Antibody variants against a HEAT repeat-containing protein

The target is a HEAT repeat-containing protein from Hyphomicrobiales.

Target sequence: MRAVAAETIGKIGQVSVRTALTVALNDSYWQVRQKALQSLGKLRFRGAVAAIIPFLDDELPSLRKDAAAALGEIADPSARDVLVARARDDDPDVRKTVSWALQQIAAR

Starting antibody Fv, numbered sequentially along each chain: VH: EVQLVQSGAEVKKPGSSVKVSCKASGYSFKGVKIHWVRQAPGQGLEWIGEIIPYVGYANYNQKFKDRATLTVDKSTSTAYMELSSLRSEDTAVYYCARLDNILLPDTDESIWGQGTLVTVSS VL: DIQMTQSPSSVSASVGDRVTITCKASQGINDDLAWYQQKPGKSPKLLIYAAVILGSGVPSRFSDSGSGTDFTLTISSLQPEDFATYFCQQDYSSPWTFGGGTKVEIK

Predicted starting complex, target first:
Amino acid sequence: MRAVAAETIGKIGQVSVRTALTVALNDSYWQVRQKALQSLGKLRFRGAVAAIIPFLDDELPSLRKDAAAALGEIADPSARDVLVARARDDDPDVRKTVSWALQQIAAR
Amino acid sequence: EVQLVQSGAEVKKPGSSVKVSCKASGYSFKGVKIHWVRQAPGQGLEWIGEIIPYVGYANYNQKFKDRATLTVDKSTSTAYMELSSLRSEDTAVYYCARLDNILLPDTDESIWGQGTLVTVSS
Amino acid sequence: DIQMTQSPSSVSASVGDRVTITCKASQGINDDLAWYQQKPGKSPKLLIYAAVILGSGVPSRFSDSGSGTDFTLTISSLQPEDFATYFCQQDYSSPWTFGGGTKVEIK
């Protein structure tokens, strides 16, 4: 429910979807945080980059993966060094996503 | 209460350097950028650069890249801007600020420091 | 660099007037625009960000319209505390750039 609500906040009101999604990054349920990361990436919202970066250190590999994906979709160079630091993450999906994200930043 | 408190005014000679401090209180450096902006007397605002304190990454306006250095001390929640090779045209009020266009859980507005006047005269 | 062209440079108005200020970006910036209010001797105060979102405590008489390249700040009924200089700012692409400012003065 909260994850679905985070996706729909940006589609419903005149209040900025970007703000609601950034607030949702701090939700107590990881599924809500996951959907917020995915949505901020799809919006290519560069203003969220600083808020997304700490999720590369999250204990959950799915959140680390989704953070890397969002940073790759946004392609802001400020994330390059922290993504490089995760190139050897223990999780294979995180490693793959980090590699992809670094390619997106380099192509920019 | 969320605040950025800057160091006091400075008078400098041409060719010297200045280092302005910006102490954050009332919030974590996690998930934020700190921007540096200056305003010469009677002029508009000019962006110097930004730093992401969580990772220490700084990005500079090309105009200042060779003279400006942005750093953070996470243990004291303090950001620093150093500008070298000062000239008279560097006379300005220097601000640190959060210029992000997003609301964070600890605040819902942009926060600016009070400004630091740097006067460069011979 | 993205140039932000702001007009007018000044406007004289009376309390209760509707005031409009325009800001034009030299290229598309989506809705990555903010408006600031600055009074003499003070730091800027955020009014609007993401081109549509009012800052905390900002009265509803302030609004923005536009997207892409052309943006308009509107003060629907000017109050005595609104006499200040207003700046637009883009955060789409580094370096972040500001408009030249619009001084709103009492008539």
């Amino acid at each position: 429910m909260r994850a679905v609500a985070a996706e729909t906040i940006g589609k419903i009101g005149q209040v900025s979807v970007r703000t609601a999604l950034t607030v949702a990054l701090n939700d107590s349920y990881w599924q809500v945080r996951q959907k917020a990361l995915q949505s901020l990436g799809k919006l290519r919202f560069r203003g969220a980059v600083a808020a997304i970066i700490p999720f590369l250190d999250d204990e959950l590999p799915s959140l680390r993966k989704d953070a890397a994906a969002a940073l790759g979709e946004i392609a802001d160079p400020s994330a390059r060094d922290v993504l490089v630091a995760r190139a050897r993450d223990d999780d294979p999906d995180v490693r793959k996503t980090v590699s992809w994200a670094l390619q997106q930043i380099a192509a920019r | 209460e969320v605040q950025l408190v800057q160091s006091g005014a400075e008078v400098k000679k041409p060719g010297s350097s200045v280092k302005v401090s910006c102490k954050a209180s009332g919030y974590s450096f996690k998930g934020v950028k700190i921007h540096w902006v200056r305003q010469a007397p009677g002029q508009g605002l000019e962006w110097i650069g930004e730093i992401i304190p969580y990772v220490g990454y700084a990005n500079y306006n090309q105009k200042f890249k060779d003279r400006a250095t942005l750093t953070v001390d996470k243990s004291t929640s303090t950001a620093y801007m150093e500008l070298s090779s000062l000239r008279s045209e560097d006379t300005a009020v220097y601000y640190c600020a959060r210029l992000d266009n997003i609301l964070l859980p600890d605040t819902d507005e942009s926060i600016w420091g009070q400004g630091t006047l740097v006067t460069v005269s011979s | 660099d993205i140039q932000m062209t702001q007009s007018p440079s000044s406007v004289s108005a009376s309390v209760g007037d509707r005031v409009t200020i325009t800001c034009k970006a030299s290229q598309g910036i989506n809705d990555d625009l903010a408006w600031y209010q600055q009074k003499p001797g003070k730091s800027p105060k955020l009014l609007i960000y993401a081109a549509v979102i009012l800052g905390s405590g900002v009265p509803s008489r302030f609004s923005d319209s536009g997207s892409g390249t052309d943006f308009t700040l509107t003060i629907s009924s000017l109050q005595p505390e609104d006499f200040a200089t207003y700046f637009c700012q883009q955060d789409y692409s580094s370096p972040w750039t500001f408009g030249g400012g619009t001084k709103v003065e009492i008539k």

All structures and binding outcomes here are computed predictions rather than measurements.

1. H:Y57->N leaves predicted binding unchanged (H: and L: mark the antibody's heavy and light chains; target residues have no prefix). The CDR-H2 tyrosine rests against S78, whereas asparagine only grazes D81 and V82. The antibody shifts, bringing H:I52 onto A50 and H:K30 off P54, so gains may offset losses. The starting design remains the running best.

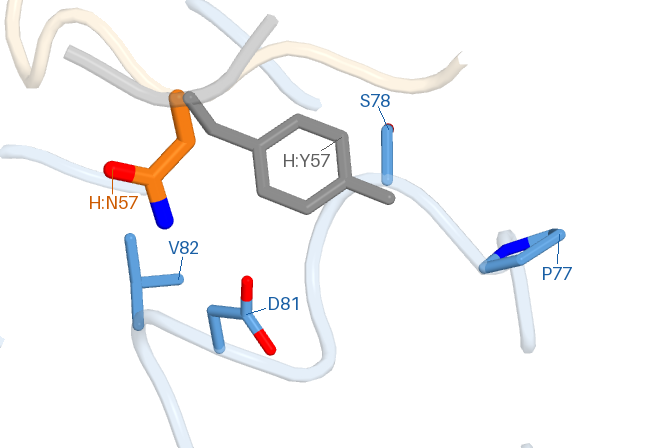
H:Y57->N near S78, D81 and V82, with the old side chain gray, the new one orange and target residues blue. Dashes in these pictures mark polar contacts in a single prediction; the text counts only contacts that most of the models share.

2. H:I52->S + L:Y92->R is predicted to diminish binding greatly. Originally, H:I52 in CDR-H2 brushes A50, I53 and S78, and L:Y92 in CDR-L3 makes a backbone hydrogen bond to R46. The variant cannot be placed reliably on the target. Lost hydrophobic surface or repulsion between arginines could be responsible.

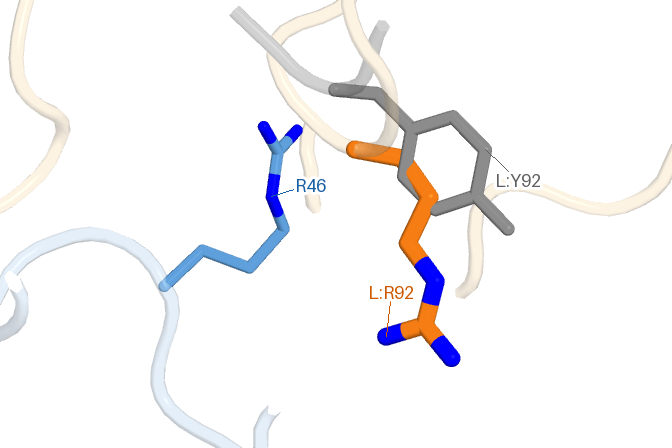
L:Y92->R beside R46.

3. With H:L103->P + L:S94->P, predicted binding holds steady. The CDR-H3 leucine's packing against T19 dwindles to a light touch, while the CDR-L3 proline just reaches R46, where serine had no consistent partner. A new salt bridge from L:D31 to K11 may compensate. Neither swap is kept.

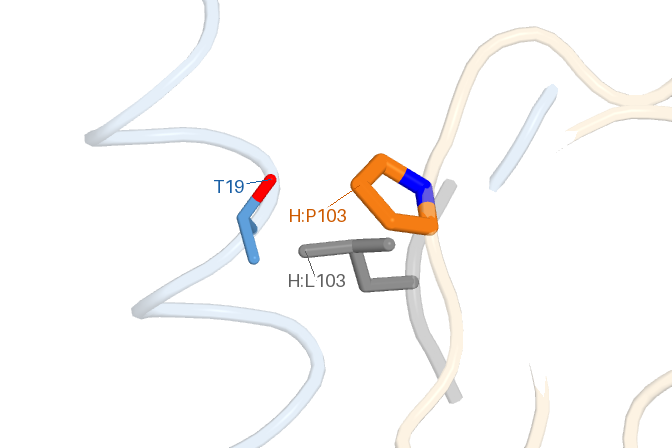
H:L103->P beside T19.

4. L:W96->F makes no appreciable difference to predicted binding and is set aside. Either aromatic ring at this CDR-L3 position only skims R46, which suggests that the larger one adds little.

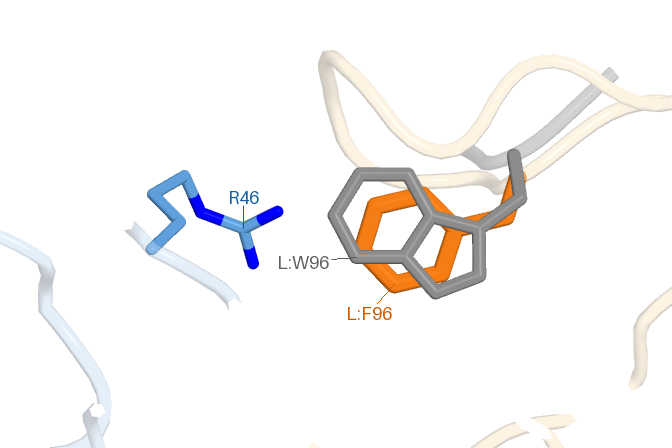
L:W96->F near R46.

5. After H:I102->D + L:I53->Y, predicted binding is unchanged. In CDR-H3, isoleucine lies against T22 and F45, and aspartate retains only F45. In CDR-L2, tyrosine reaches V15 from a previously unengaged position. The antibody moves, perhaps trading one patch of packing for another, and the running best stands.

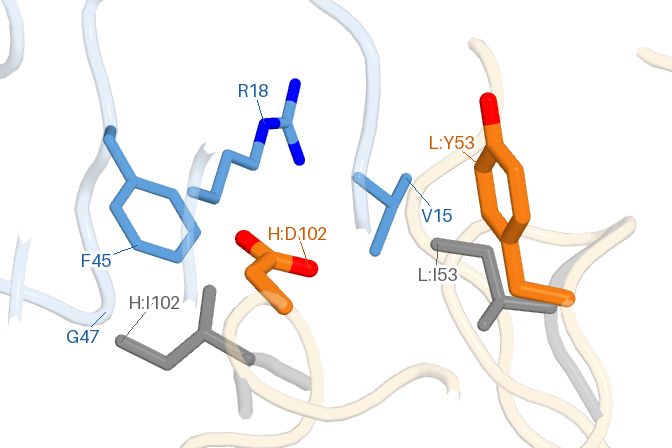
H:I102->D + L:I53->Y near V15, R18, F45 and G47, with the old binder overlaid on the new pose.

6. H:V55->I is neutral for predicted binding. The longer CDR-H2 side chain keeps V82 and adds the target's I53 as the pose adjusts. This hydrophobic surface appears to accommodate the extra carbon without rewarding it, and valine stays.

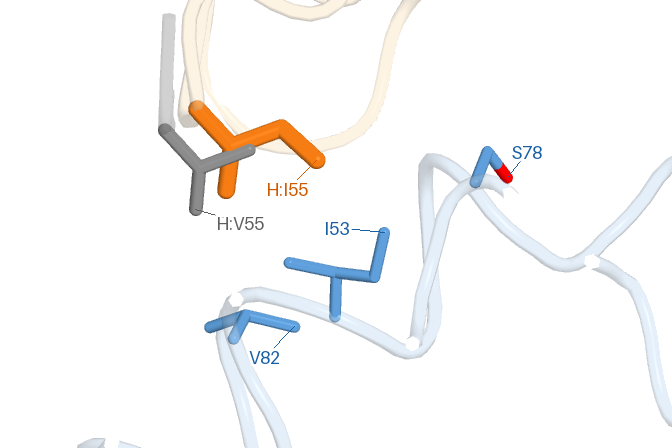
H:V55->I among I53, S78 and V82.

7. H:Y57->E + L:Y92->N sharply reduces predicted binding. The tyrosines contact S78 and R46, respectively, and without them no dependable arrangement emerges. Glutamate may be unwelcome near the acidic D81, but its effect cannot be separated from that of the light-chain swap.

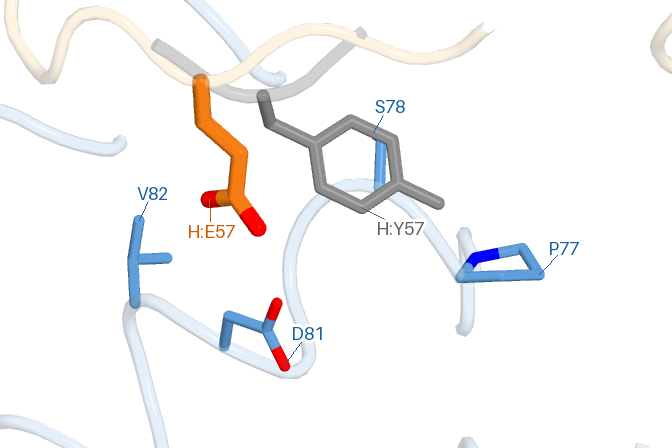
H:Y57->E near S78, D81 and V82.

8. For H:I52->V + H:Y57->T, predicted binding stays level. Valine settles against A50 and I53, which isoleucine only brushes, and threonine meets D81 in place of the tyrosine's S78. CDR-H3 gains contacts with V15, T19 and T22, while H:K30 leaves P54. These smaller branched residues seem tolerated together but are not adopted.

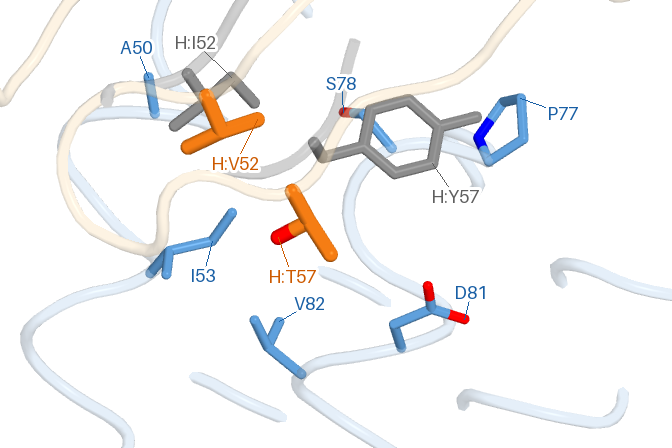
H:I52->V + H:Y57->T near A50, I53, S78 and D81.

9. H:G31->F + H:I52->L brings a large drop in predicted binding. The CDR-H1 glycine sits at the edge of A50, A51 and P54, with H:I52 along the same helical stretch. The variant has no trustworthy pose. A phenyl ring may crowd the helix, although leucine's different branching could also matter.

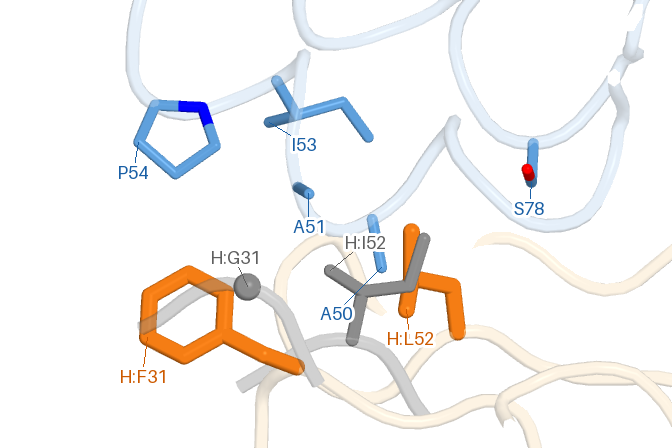
H:G31->F + H:I52->L near A50, A51, I53 and P54.

10. H:Y54->K is predicted to diminish binding severely. This CDR-H2 tyrosine covers I53 and P54 and hydrogen-bonds to D57. Lysine could in principle pair with D57, yet no convincing complex forms, suggesting that a flexible, charged chain cannot replace the ring's packing.

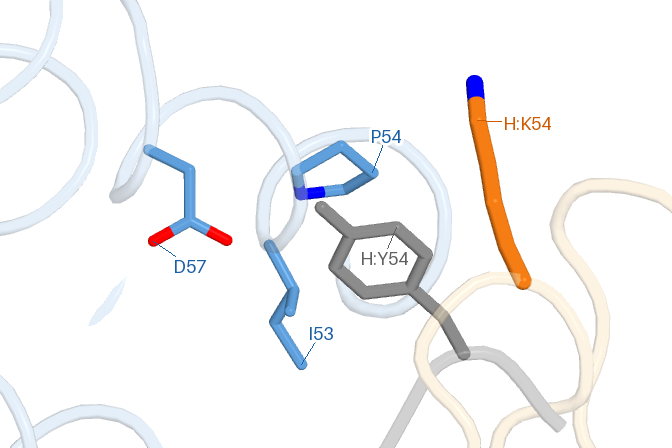
H:Y54->K beside I53, P54 and D57.

11. L:D91->T leaves predicted binding where it was, despite a shift in pose. Neither residue at this CDR-L3 position holds a lasting target contact, so the charge seems dispensable. The swap is not retained.

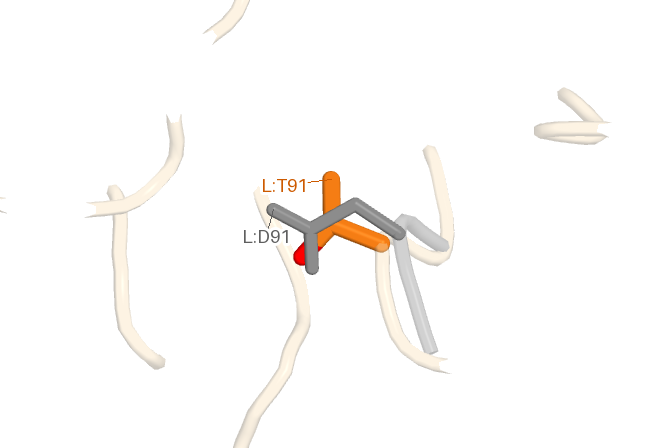
L:D91->T with the old binder overlaid on the new pose and no target residue close enough to draw.

12. With H:Y54->H + L:D31->A, predicted binding is greatly reduced, and the antibody's placement becomes uncertain. L:D31 in CDR-L1 has only a glancing contact with R18 to lose, whereas H:Y54 engages I53, P54 and D57. The smaller, more polar histidine is thus the likelier cause, though the pair does not isolate it.

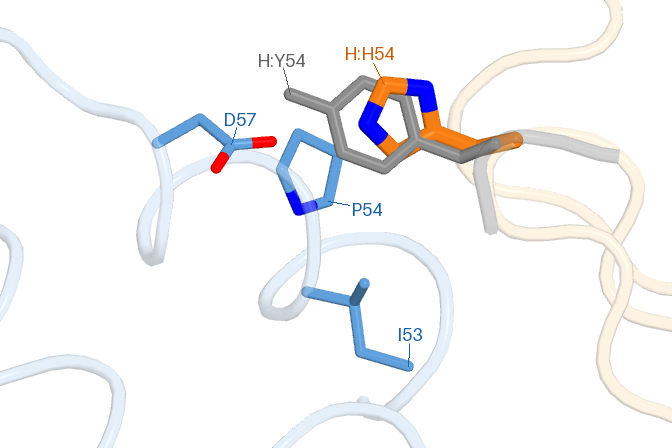
H:Y54->H beside I53, P54 and D57.

13. H:Y54->F + L:Y92->L reduces predicted binding. Phenylalanine preserves the packing on I53 and P54 and touches D57, but lacks the hydroxyl to hydrogen-bond with it. Leucine loses the backbone bond to R46. Either loss may account for the decline, which occurs despite a new salt bridge between L:D31 and K11.

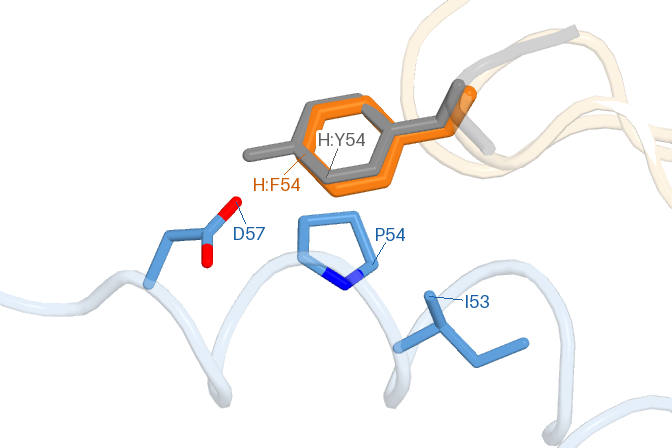
H:Y54->F beside I53, P54 and D57.

14. Predicted binding is reduced by H:G31->N + H:K33->Y. Both original CDR-H1 residues lightly touch the surface around A50, with the lysine also near R46. The variant adopts no well-defined pose, so crowding by bulkier residues is only a possible explanation. The running best is still the starting design.

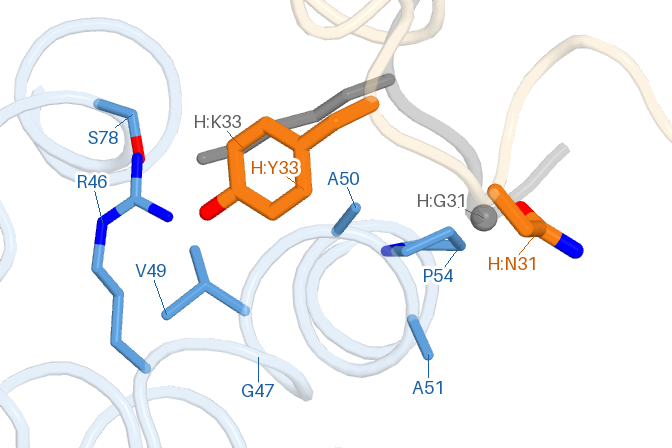
H:G31->N + H:K33->Y near R46, A50, A51 and P54.

15. H:K30->V is predicted to boost binding, and the variant becomes the running best. The CDR-H1 lysine leans on P54, whereas valine merely grazes A50. Variants 1, 5 and 8 already suggest that this P54 contact is expendable, but the contacts do not explain the gain.

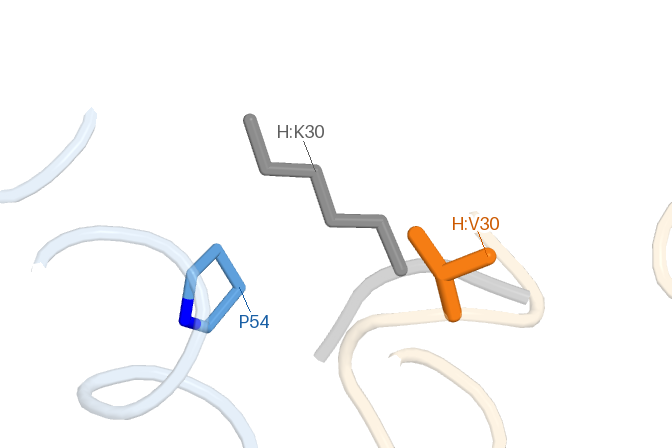
H:K30->V near P54.

16. With H:I102->L + L:W96->T, predicted binding is improved, and both swaps join the running best. Isoleucine at this stage contacts F45 and G47; leucine holds both and also reaches T22. Threonine gives up tryptophan's faint contact with R46, while L:S94 gains hydrogen bonds to R46 and D76. Better hydrophobic fit or more room around R46 may outweigh the approach of H:K33 to that like-charged residue, but neither swap can be credited alone.

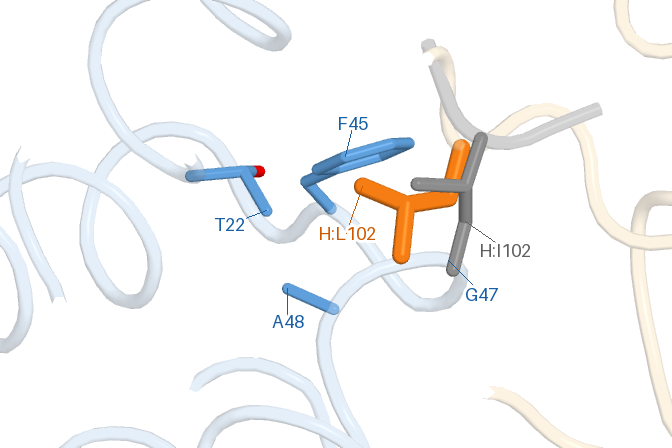
H:I102->L among T22, F45 and G47.

17. L:Y92->N + L:S94->R strongly diminishes predicted binding. Asparagine maintains the backbone bond to R46, but arginine replaces serine's hydrogen bonds to R46 and D76 with a positive charge close to R46. H:L102 also loses T22. Repulsion and lost bonds plausibly contribute, as may removal of the tyrosine ring.

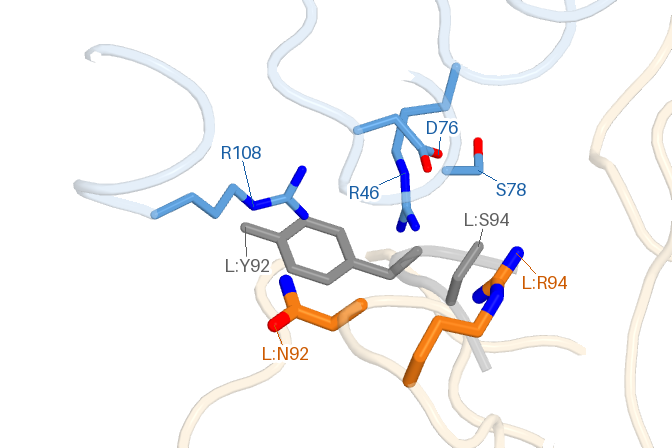
L:Y92->N + L:S94->R near R46, D76, S78 and R108.

18. With L:Y92->D, predicted binding is greatly reduced. Despite its complementary charge, aspartate hardly reaches R46, and the backbone bond disappears. The antibody shifts, gaining a salt bridge from L:D32 to R18 but separating H:K33 from D76 and S78, and H:L102 from G47. The tyrosine side chain may therefore help position the wider interface.

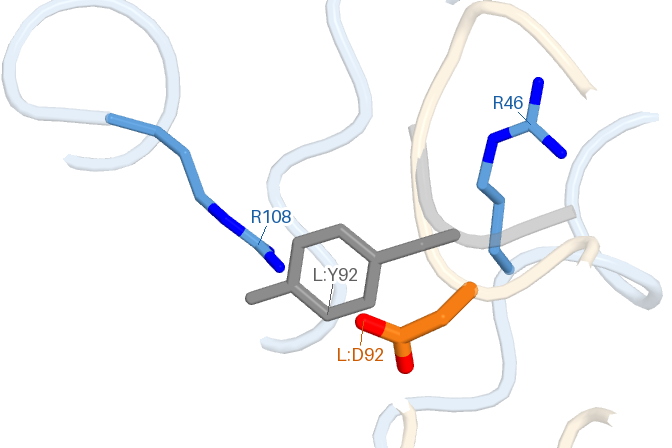
L:Y92->D near R46 and R108.

The overall best is variant 16, carrying H:K30->V + H:I102->L + L:W96->T. Its predicted binding is greatly improved over the start, and its interface is modelled with moderate confidence.

Final sequence: VH: EVQLVQSGAEVKKPGSSVKVSCKASGYSFVGVKIHWVRQAPGQGLEWIGEIIPYVGYANYNQKFKDRATLTVDKSTSTAYMELSSLRSEDTAVYYCARLDNLLLPDTDESIWGQGTLVTVSS VL: DIQMTQSPSSVSASVGDRVTITCKASQGINDDLAWYQQKPGKSPKLLIYAAVILGSGVPSRFSDSGSGTDFTLTISSLQPEDFATYFCQQDYSSPTTFGGGTKVEIK

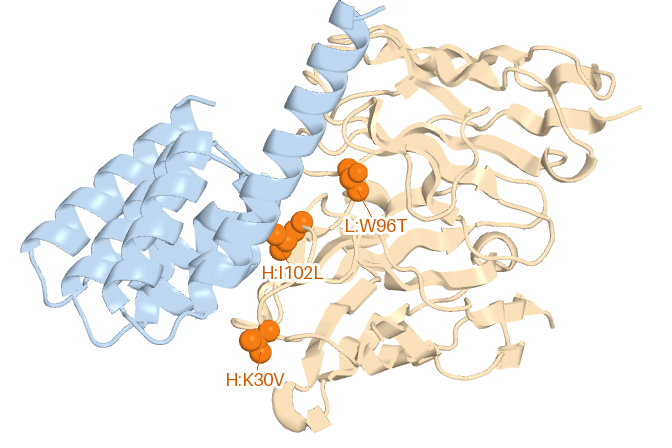
The whole final complex, with the target pale blue, the binder pale orange and side chains that differ from the start as orange spheres.

Against this target, the predictions favor hydrophobic packing along the helices and polar partners for the loop residues R46 and D76. Tyrosine suits H:54, offering a ring to P54 and a hydroxyl to D57. Aliphatic residues suit H:52 and H:55, against A50, I53 and V82. H:L102 spans T22, F45 and G47, while H:L103 and L:I53 pack around V15, although these positions, like H:57, tolerate some variation.

Around R46 and D76, the favored arrangement keeps tyrosine at L:92, a small hydrogen-bonding serine at L:94 and lysine at H:33 for a salt bridge to D76. Valine is preferred to lysine at H:30, and threonine at L:96 is favored together with leucine at H:102.

The clearest swaps to avoid are H:Y54->K and L:Y92->D, and every variant replacing either tyrosine has reduced predicted binding. On the weaker evidence of paired swaps, the predictions also disfavor added bulk at H:31, arginine beside R46 and glutamate near D81.